The target is an HTH cro/C1-type domain-containing protein from Pseudohongiella.

Target sequence: MAIANMKRAALSATEREDFLRQQLLQTLTGRISEGELLRRLRKGILGLNQSEFAKIAGIARRSLSDLENDRGPATSATLNAAFGIFGIRLGLLPMNAELTKLLFSDFQAEEELPYQIRRFKEAKQGAVRAS

Starting minibinder: SVYEEFKAILERIKERLGESILSETERALIAIIRERVSEDPESSENVYRVAELLMILLNRLISRAKDEDDRAFLAEMLEEVQEIRNEFEEQQDD

Structure prediction before any mutation:
Amino acid sequence: MAIANMKRAALSATEREDFLRQQLLQTLTGRISEGELLRRLRKGILGLNQSEFAKIAGIARRSLSDLENDRGPATSATLNAAFGIFGIRLGLLPMNAELTKLLFSDFQAEEELPYQIRRFKEAKQGAVRAS
Amino acid sequence: SVYEEFKAILERIKERLGESILSETERALIAIIRERVSEDPESSENVYRVAELLMILLNRLISRAKDEDDRAFLAEMLEEVQEIRNEFEEQQDD
Repeated sequence: MAIANMKRAALSATEREDFLRQQLLQTLTGRISEGELLRRLRKGILGLNQSEFAKIAGIARRSLSDLENDRGPATSATLNAAFGIFGIRLGLLPMNAELTKLLFSDFQAEEELPYQIRRFKEAKQGAVRAS
Repeated sequence: SVYEEFKAILERIKERLGESILSETERALIAIIRERVSEDPESSENVYRVAELLMILLNRLISRAKDEDDRAFLAEMLEEVQEIRNEFEEQQDD
């Protein structure tokens, strides 16, 4: 019940970024499950109930409920459909903490803007650019 | 208002692309956006959530667009949503 009230206070753009980062970190460090992560993102960022979220994700409500409550293994298709709403998909991460830290350090050095946003801005710049 | 700007963006998307080419999940997303835009025009909670839903819709449409002109149109709409949200957030700091 403690998380049920997250939809009452919508997150600003800055708060949304911080919230997402912190929830992902808790998942990566094993403090919360993938199901709990999804539940928090659905309620905290979108404020949608399971029926609404399942519709926009294109999955059965039962599959969403099972995923959020850690009931059995979810298929990769279900995970990608649900987390894809938030720009997240399945990937391989090292179990070794030192390698994981090195990977994130390299990622930060390569510019942190999302690839989709950067690509769209470059396309817009090219379309507007005159000789 | 912010909600009128979001409604105008949603209508431009629908007019440009047409209902028949939208997927079932995209139509569900549009239905939810339309409902939320109509609920409470001055609620700050709904501004951020509607903007998020609009950005989800636009990112999906951009990812599958084949026509360069459609992609450019959709990218412009995405920037407009982000700008409207950012201006609204700046006004909340007062």

All structures and binding effects described here were computed, not measured.

## Trial 1

Swapping binder Leu29 to Ile, Ile32 to Val, Arg49 to Lys and Glu52 to Met left a much weaker predicted binder than the parent, meaning the best design so far. No reliable pose emerged. In the parent, helix 2 residues Leu29 and Ile32 lay against target Ile56 and Glu52, respectively. On helix 3, Arg49 hydrogen-bonded to the backbone of target Lys43, and binder Glu52 formed a salt bridge with target Arg16, which neutral methionine could not replace.

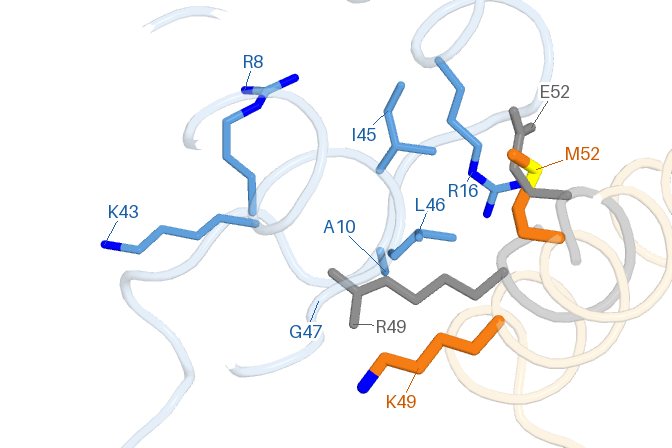
Arg49 to Lys and Glu52 to Met near target Arg16, Lys43 and Leu46, with old side chains gray, new ones orange and target residues blue. Dashes in these pictures mark polar contacts in a single prediction; the description keeps to bonds found in a majority of the models.

## Trial 2

Modeled next were Glu52 to Pro, Arg60 to Glu and Glu89 to Asp, which appeared to impair binding severely. The binder could not be placed with confidence. Proline removed the charge facing target Arg16 and may have distorted helix 3, since it lacks a backbone amide hydrogen.

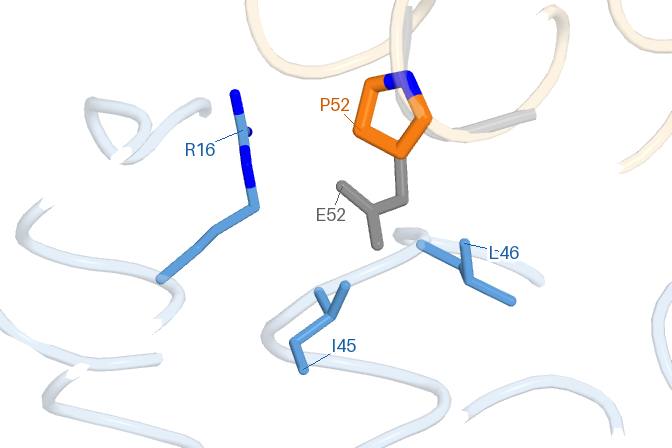
Glu52 to Pro near target Arg16, Ile45 and Leu46.

## Trial 3

With Leu78 to Gln, Arg85 to Lys and Glu89 to Asp, all on helix 4, predicted binding persisted about unchanged. Position 78 stayed out of contact, and Lys85 lost the packing against target Ala13. Glu89 had hydrogen-bonded to target Ser12 and the Ala13 backbone, whereas the shorter Asp only grazed Ser12. These contacts seemed dispensable, and the parent stayed.

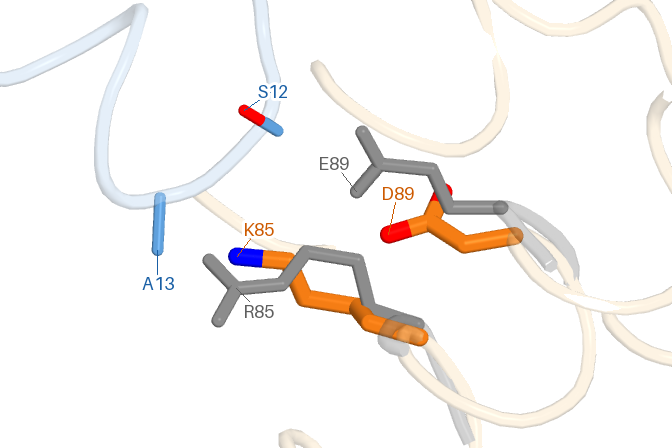
Glu89 to Asp and Arg85 to Lys near target Ser12 and Ala13, with the old binder laid onto the new pose.

## Trial 4

For Glu45 to Asp, Arg49 to Lys and Ile56 to Lys, computed affinity was far below the parent's. No dependable complex was obtained. Binder Ile56 had rested on target Leu46 and Ile85, so putting a charge into that hydrophobic patch was a plausible cause. Shortening Glu45, which had lain against target Arg8 and Ala10, may have contributed.

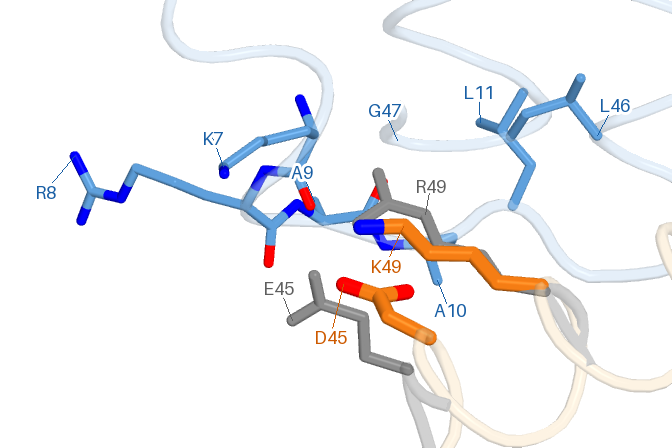
Arg49 to Lys and Glu45 to Asp near target Arg8, Ala10 and Leu46, with the variant laid onto the parent's pose.

## Trial 5

Upon swapping Arg36 to Asn, Tyr48 to Ser, Ile56 to Phe and Ala75 to Tyr, the complex was predicted to form far less readily. Its geometry was uncertain. Arg36 had bonded to the backbone of target Gly47 and paired with target Glu52, while Tyr48 had covered target Leu11 and Ser12. The smaller replacements probably could not reach these partners, and Phe56 may have crowded its site.

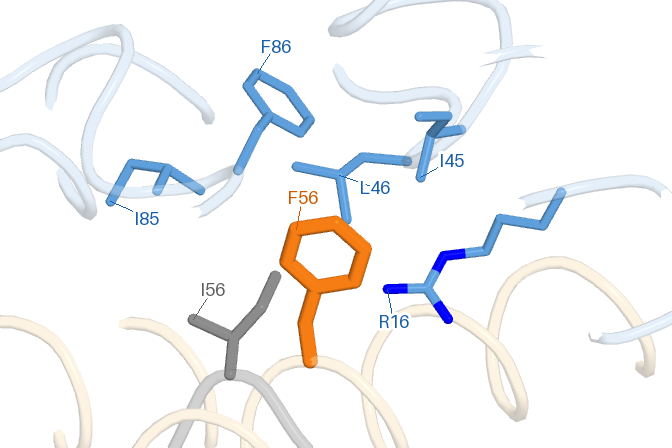
Ile56 to Phe near target Leu46, Ile85 and Phe86.

## Trial 6

Under Tyr3 to Phe, Ser23 to Thr, Thr25 to Ser and Arg49 to Leu, the modeled interface became much weaker. Positions 3 and 23 stayed out of contact, and Ser25 gained a hydrogen bond to the backbone of target Lys55. Leu49 still touched target Leu46, but its nonpolar side chain could not bond to the Lys43 backbone. The pose shifted, bringing binder Arg85 near the like charge of target Arg16.

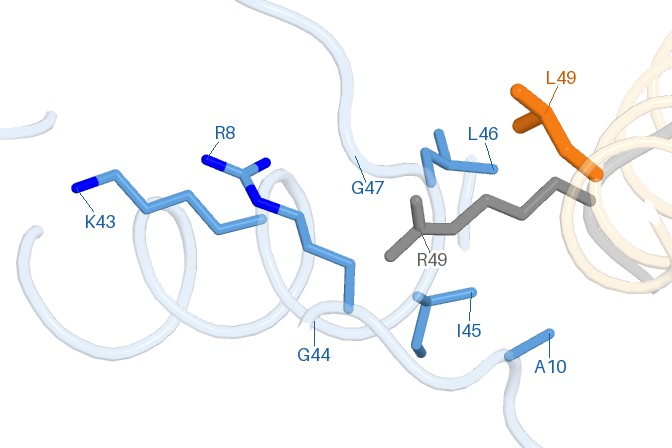
Arg49 to Leu near target Lys43, Leu46 and Gly47.

## Trial 7

Tyr48 to Phe, Leu53 to Arg and Leu78 to Thr produced a far weaker predicted binder. No convincing arrangement was found. Leu53 had packed against target Leu46 from helix 3, and a long, charged arginine probably suited that nonpolar contact poorly. The loss of the Tyr48 hydroxyl could not be judged separately.

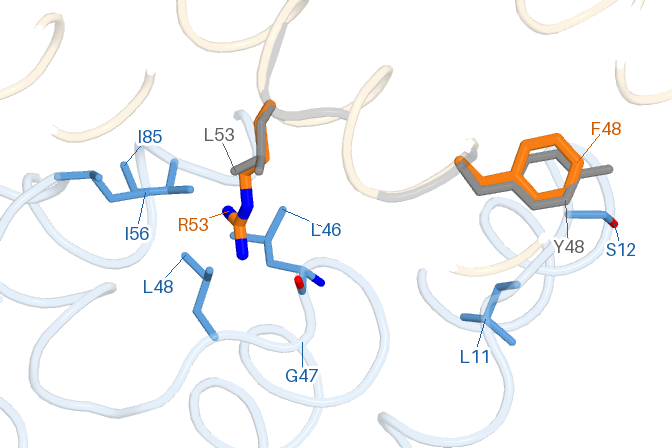
Leu53 to Arg and Tyr48 to Phe near target Leu11, Ser12 and Leu46, with the variant laid onto the parent's pose.

## Trial 8

The model of Arg60 to His, Leu78 to Lys and Glu89 to Ala suggested impaired binding. His60 lacked arginine's hydrogen bond to the backbone of target Ile56, and Ala89 no longer reached target Ser12 or Ala13. Since trial 3 had tolerated losing the Glu89 bonds, their absence alone seemed an insufficient explanation.

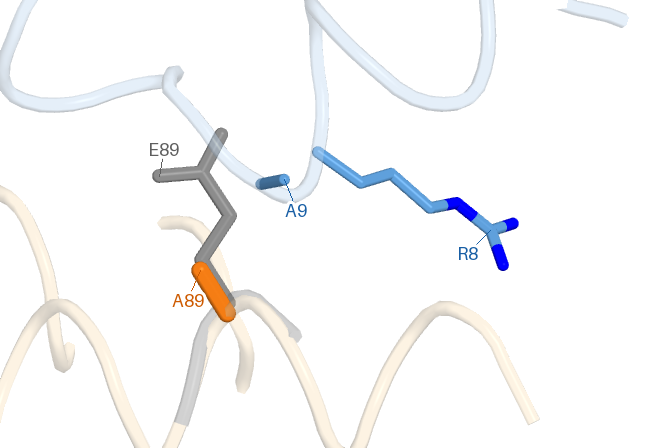
Glu89 to Ala with target Arg8 and Ala9, the old binder laid onto the new pose.

## Trial 9

For the variant with Arg49 to Lys, Ile62 to Arg and Gln82 to Met, binding was expected to remain about the same. Lys49 lost the bond to target Lys43 but lay along target Ile45, Leu46 and Gly47. Positions 62 and 82 made no lasting contact. The parent was kept, and the result suggested that other swaps had driven the losses in trials 1 and 4.

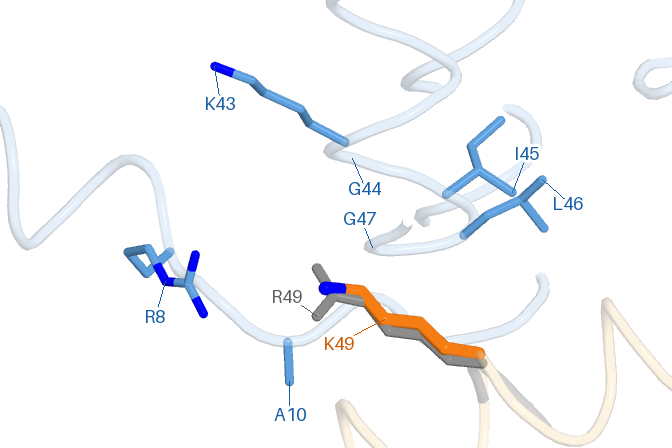
Arg49 to Lys near target Ile45, Leu46 and Gly47.

## Trial 10

With Ala28 to Val, Tyr48 to Leu, Ile56 to Tyr and Glu89 to Leu, predicted affinity was much lower. Val28 added target Ile56 to its contact with Lys55, but Leu48 lost touch with the target and Leu89 only brushed target Arg8. Tyr56 bonded to the backbone of target Ile85 while leaving Leu46. The pose moved, and the new contacts apparently did not repay the lost packing.

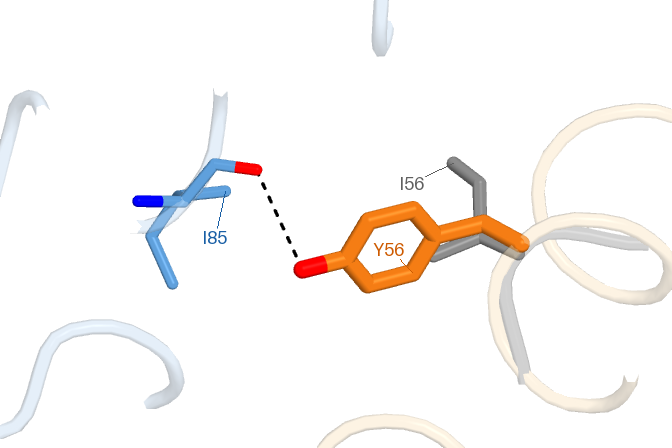
Ile56 to Tyr beside target Ile85, with the old binder laid onto the new pose.

## Trial 11

After Leu29 to His, Arg36 to Gln and Glu52 to Leu, the modeled complex formed less readily. His29 still met target Ile56, and Leu52 still met target Leu46. However, the salt bridges from binder position 36 to target Glu52 and from binder position 52 to target Arg16 both vanished. The pose shifted, perhaps because these charge pairs had helped to orient it.

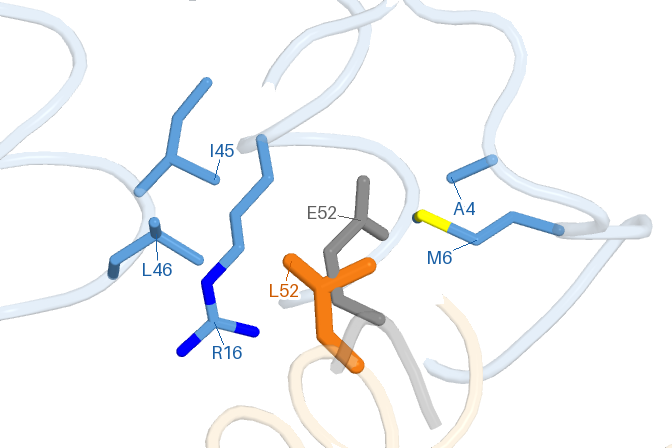
Glu52 to Leu near target Arg16, Ile45 and Leu46.

## Trial 12

Under Ala28 to Glu, Arg36 to Tyr, Tyr48 to Ala and Glu52 to Leu, the interface was predicted to weaken greatly. No trustworthy pose remained. The same charges were removed as in trial 11, now along with the ring that had covered target Leu11 and Ser12, which may explain the larger loss.

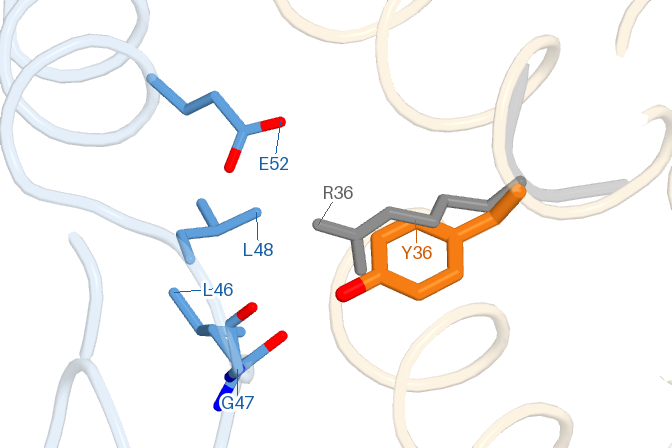
Arg36 to Tyr near target Gly47 and Glu52, with the variant laid onto the parent's pose.

## Trial 13

Leu29 to Ser, Tyr48 to Ser, Arg49 to Trp and Ile62 to Val made the binder much weaker in prediction. Its placement was unresolved. Serine again removed the broad surface of Tyr48, while a rigid tryptophan may have fitted poorly where flexible Arg49 had followed target Leu46 and Gly47.

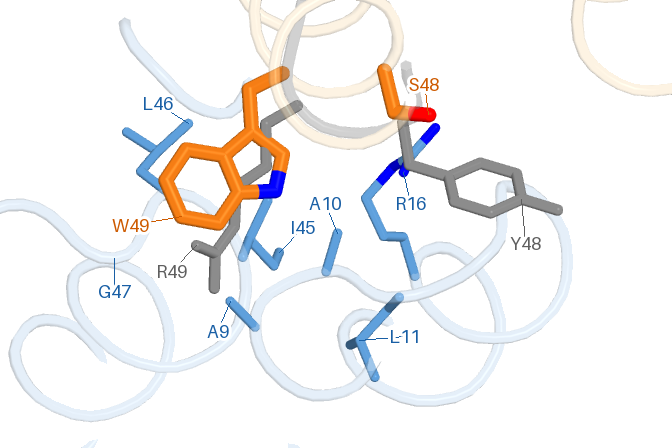
Arg49 to Trp and Tyr48 to Ser near target Leu11, Leu46 and Gly47.

## Trial 14

Modeling Leu78 to Met, Glu79 to Gln, Gln82 to Leu and Glu89 to Asn left binding apparently unaffected. The first three positions made no stable target contact, and Asn89 only skimmed target Ala10 and Ser12. As in trial 3, helix 4 tolerated change, and the parent was retained.

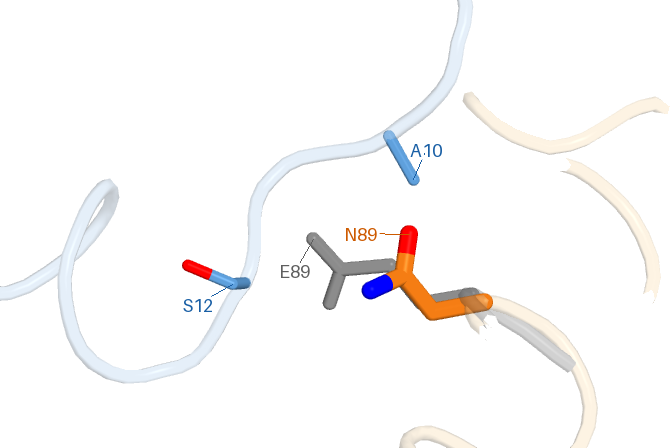
Glu89 to Asn near target Ala10 and Ser12, with the old binder laid onto the new pose.

## Trial 15

For Glu52 to Met, Leu53 to Glu and Arg60 to Phe, predicted binding deteriorated sharply. The model settled on no clear pose. The acid facing target Arg16 was removed, and another replaced the leucine against target Leu46, probably mismatching both sites.

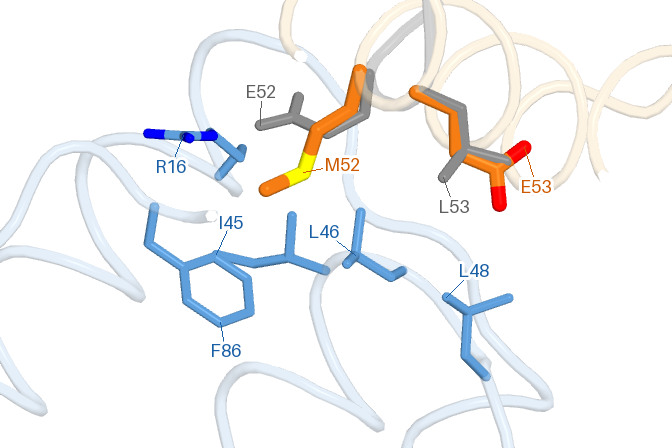
Glu52 to Met and Leu53 to Glu near target Arg16 and Leu46, with the variant laid onto the parent's pose.

## Trial 16

With Thr25 to Gln, Arg49 to Gln and Asn86 to Asp, computed affinity was higher than the parent's. The longer Gln25 kept its packing on target Ile56 and extended to Gly58. Gln49 retained only target Leu46, Asp86 made no stable contact, and binder Leu53 gained target Leu48. The added packing, or less positive charge near target Arg16, may have outweighed the loss of the Arg36 salt bridge and a Glu89 backbone bond. This variant became the parent, with all three swaps.

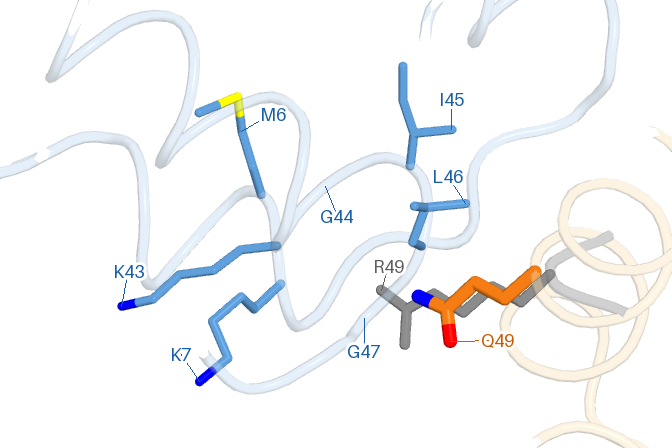
Arg49 to Gln near target Lys43, Leu46 and Gly47.

## Trial 17

Upon swapping Glu45 to Tyr, Gln49 to Tyr and Glu52 to Lys, the complex was expected to form much less readily. In a shifted pose, Tyr45 met target Lys7, and Tyr49 bonded to the backbone of target Lys43 and packed along Ile45 to Gly47. Lys52, however, replaced the salt bridge to target Arg16 with a like charge, plausibly outweighing those gains.

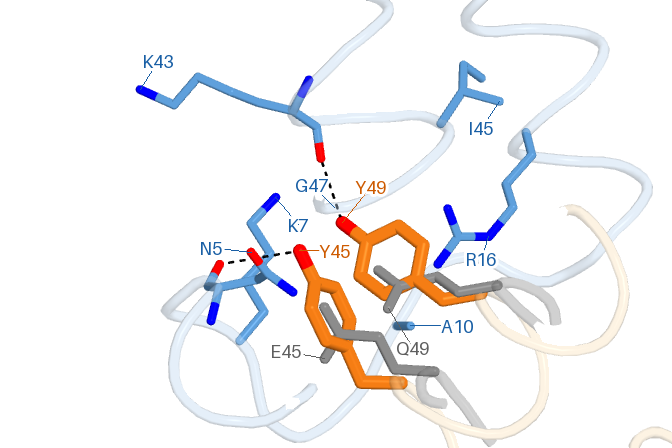
Gln49 to Tyr and Glu45 to Tyr near target Lys7, Lys43 and Ile45.

## Trial 18

Under Arg36 to Glu, Glu52 to Asn and Ile56 to Pro, the predicted interface became far weaker. No credible pose was found. Glu36 could not donate arginine's hydrogen bonds to the backbone of target Leu46 and Gly47, Asn52 lacked the charge for target Arg16, and Pro56 risked kinking helix 3.

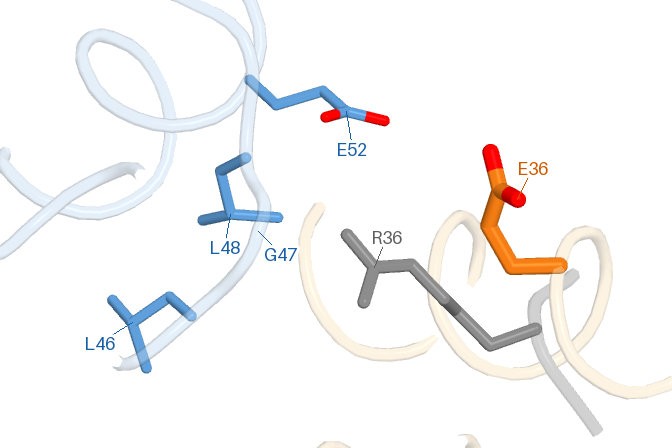
Arg36 to Glu near target Gly47 and Glu52, with the variant laid onto the parent's pose.

## Trial 19

Leu29 to Ala, Gln49 to Asn, Arg60 to Gln and Arg85 to Met yielded a stronger predicted binder. Asn49 kept target Leu46 and gained a hydrogen bond to target Arg16. Ala29 and Gln60 touched the target only lightly, and Met85 lost target Ala13. As the pose shifted, Arg36 regained its salt bridge, Tyr48 traded target Leu11 for Ala13 and Arg16, and Leu53 lost its packing. The new polar contacts may explain the gain, though no swap was isolated. All four were kept.

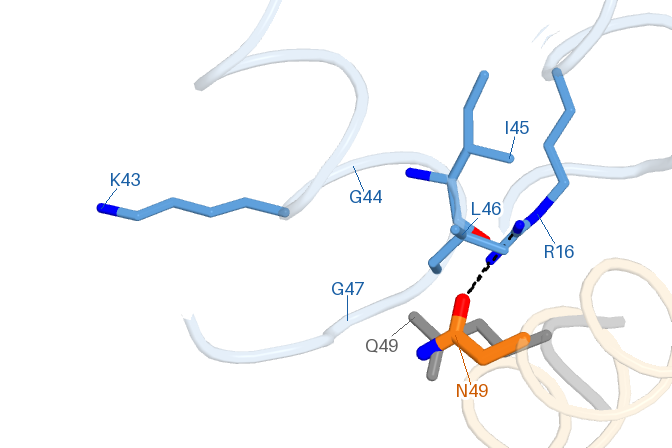
Gln49 to Asn near target Arg16 and Leu46.

## What the target wants

The best design came from trial 19 and also carried Gln25 and Asp86 from trial 16. Its interface was modeled with confidence.

Final sequence: SVYEEFKAILERIKERLGESILSEQERAAIAIIRERVSEDPESSENVYNVAELLMILLNQLISRAKDEDDRAFLAEMLEEVQEIMDEFEEQQDD

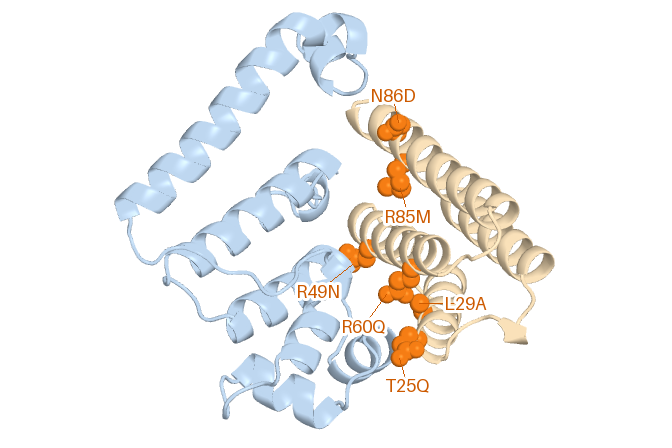
The final complex, target pale blue and binder pale orange, with side chains that differ from the start as orange spheres.

The predictions favored an interface carried by binder helices 2 and 3, although grouped swaps left individual roles inferred. On helix 2, they favored Gln25 against target Ile56 and Gly58, Ala28 and Ile32 for packing, and Arg36 to reach target Gly47 and Glu52. On helix 3, they favored Tyr48 over target Ser12, Ala13 and Arg16, a small neutral amide at 49, and aliphatic Ile56 against target Leu46 and Ile85. Every variant replacing binder Glu52 fared worse, though the final model showed it packing on target Ile45 without a steady salt bridge. Helix 4 was more forgiving.

The predictions argued against charges at binder positions 53 and 56, prolines in helix 3, aromatic rings at 49 or 56, and smaller side chains at 48.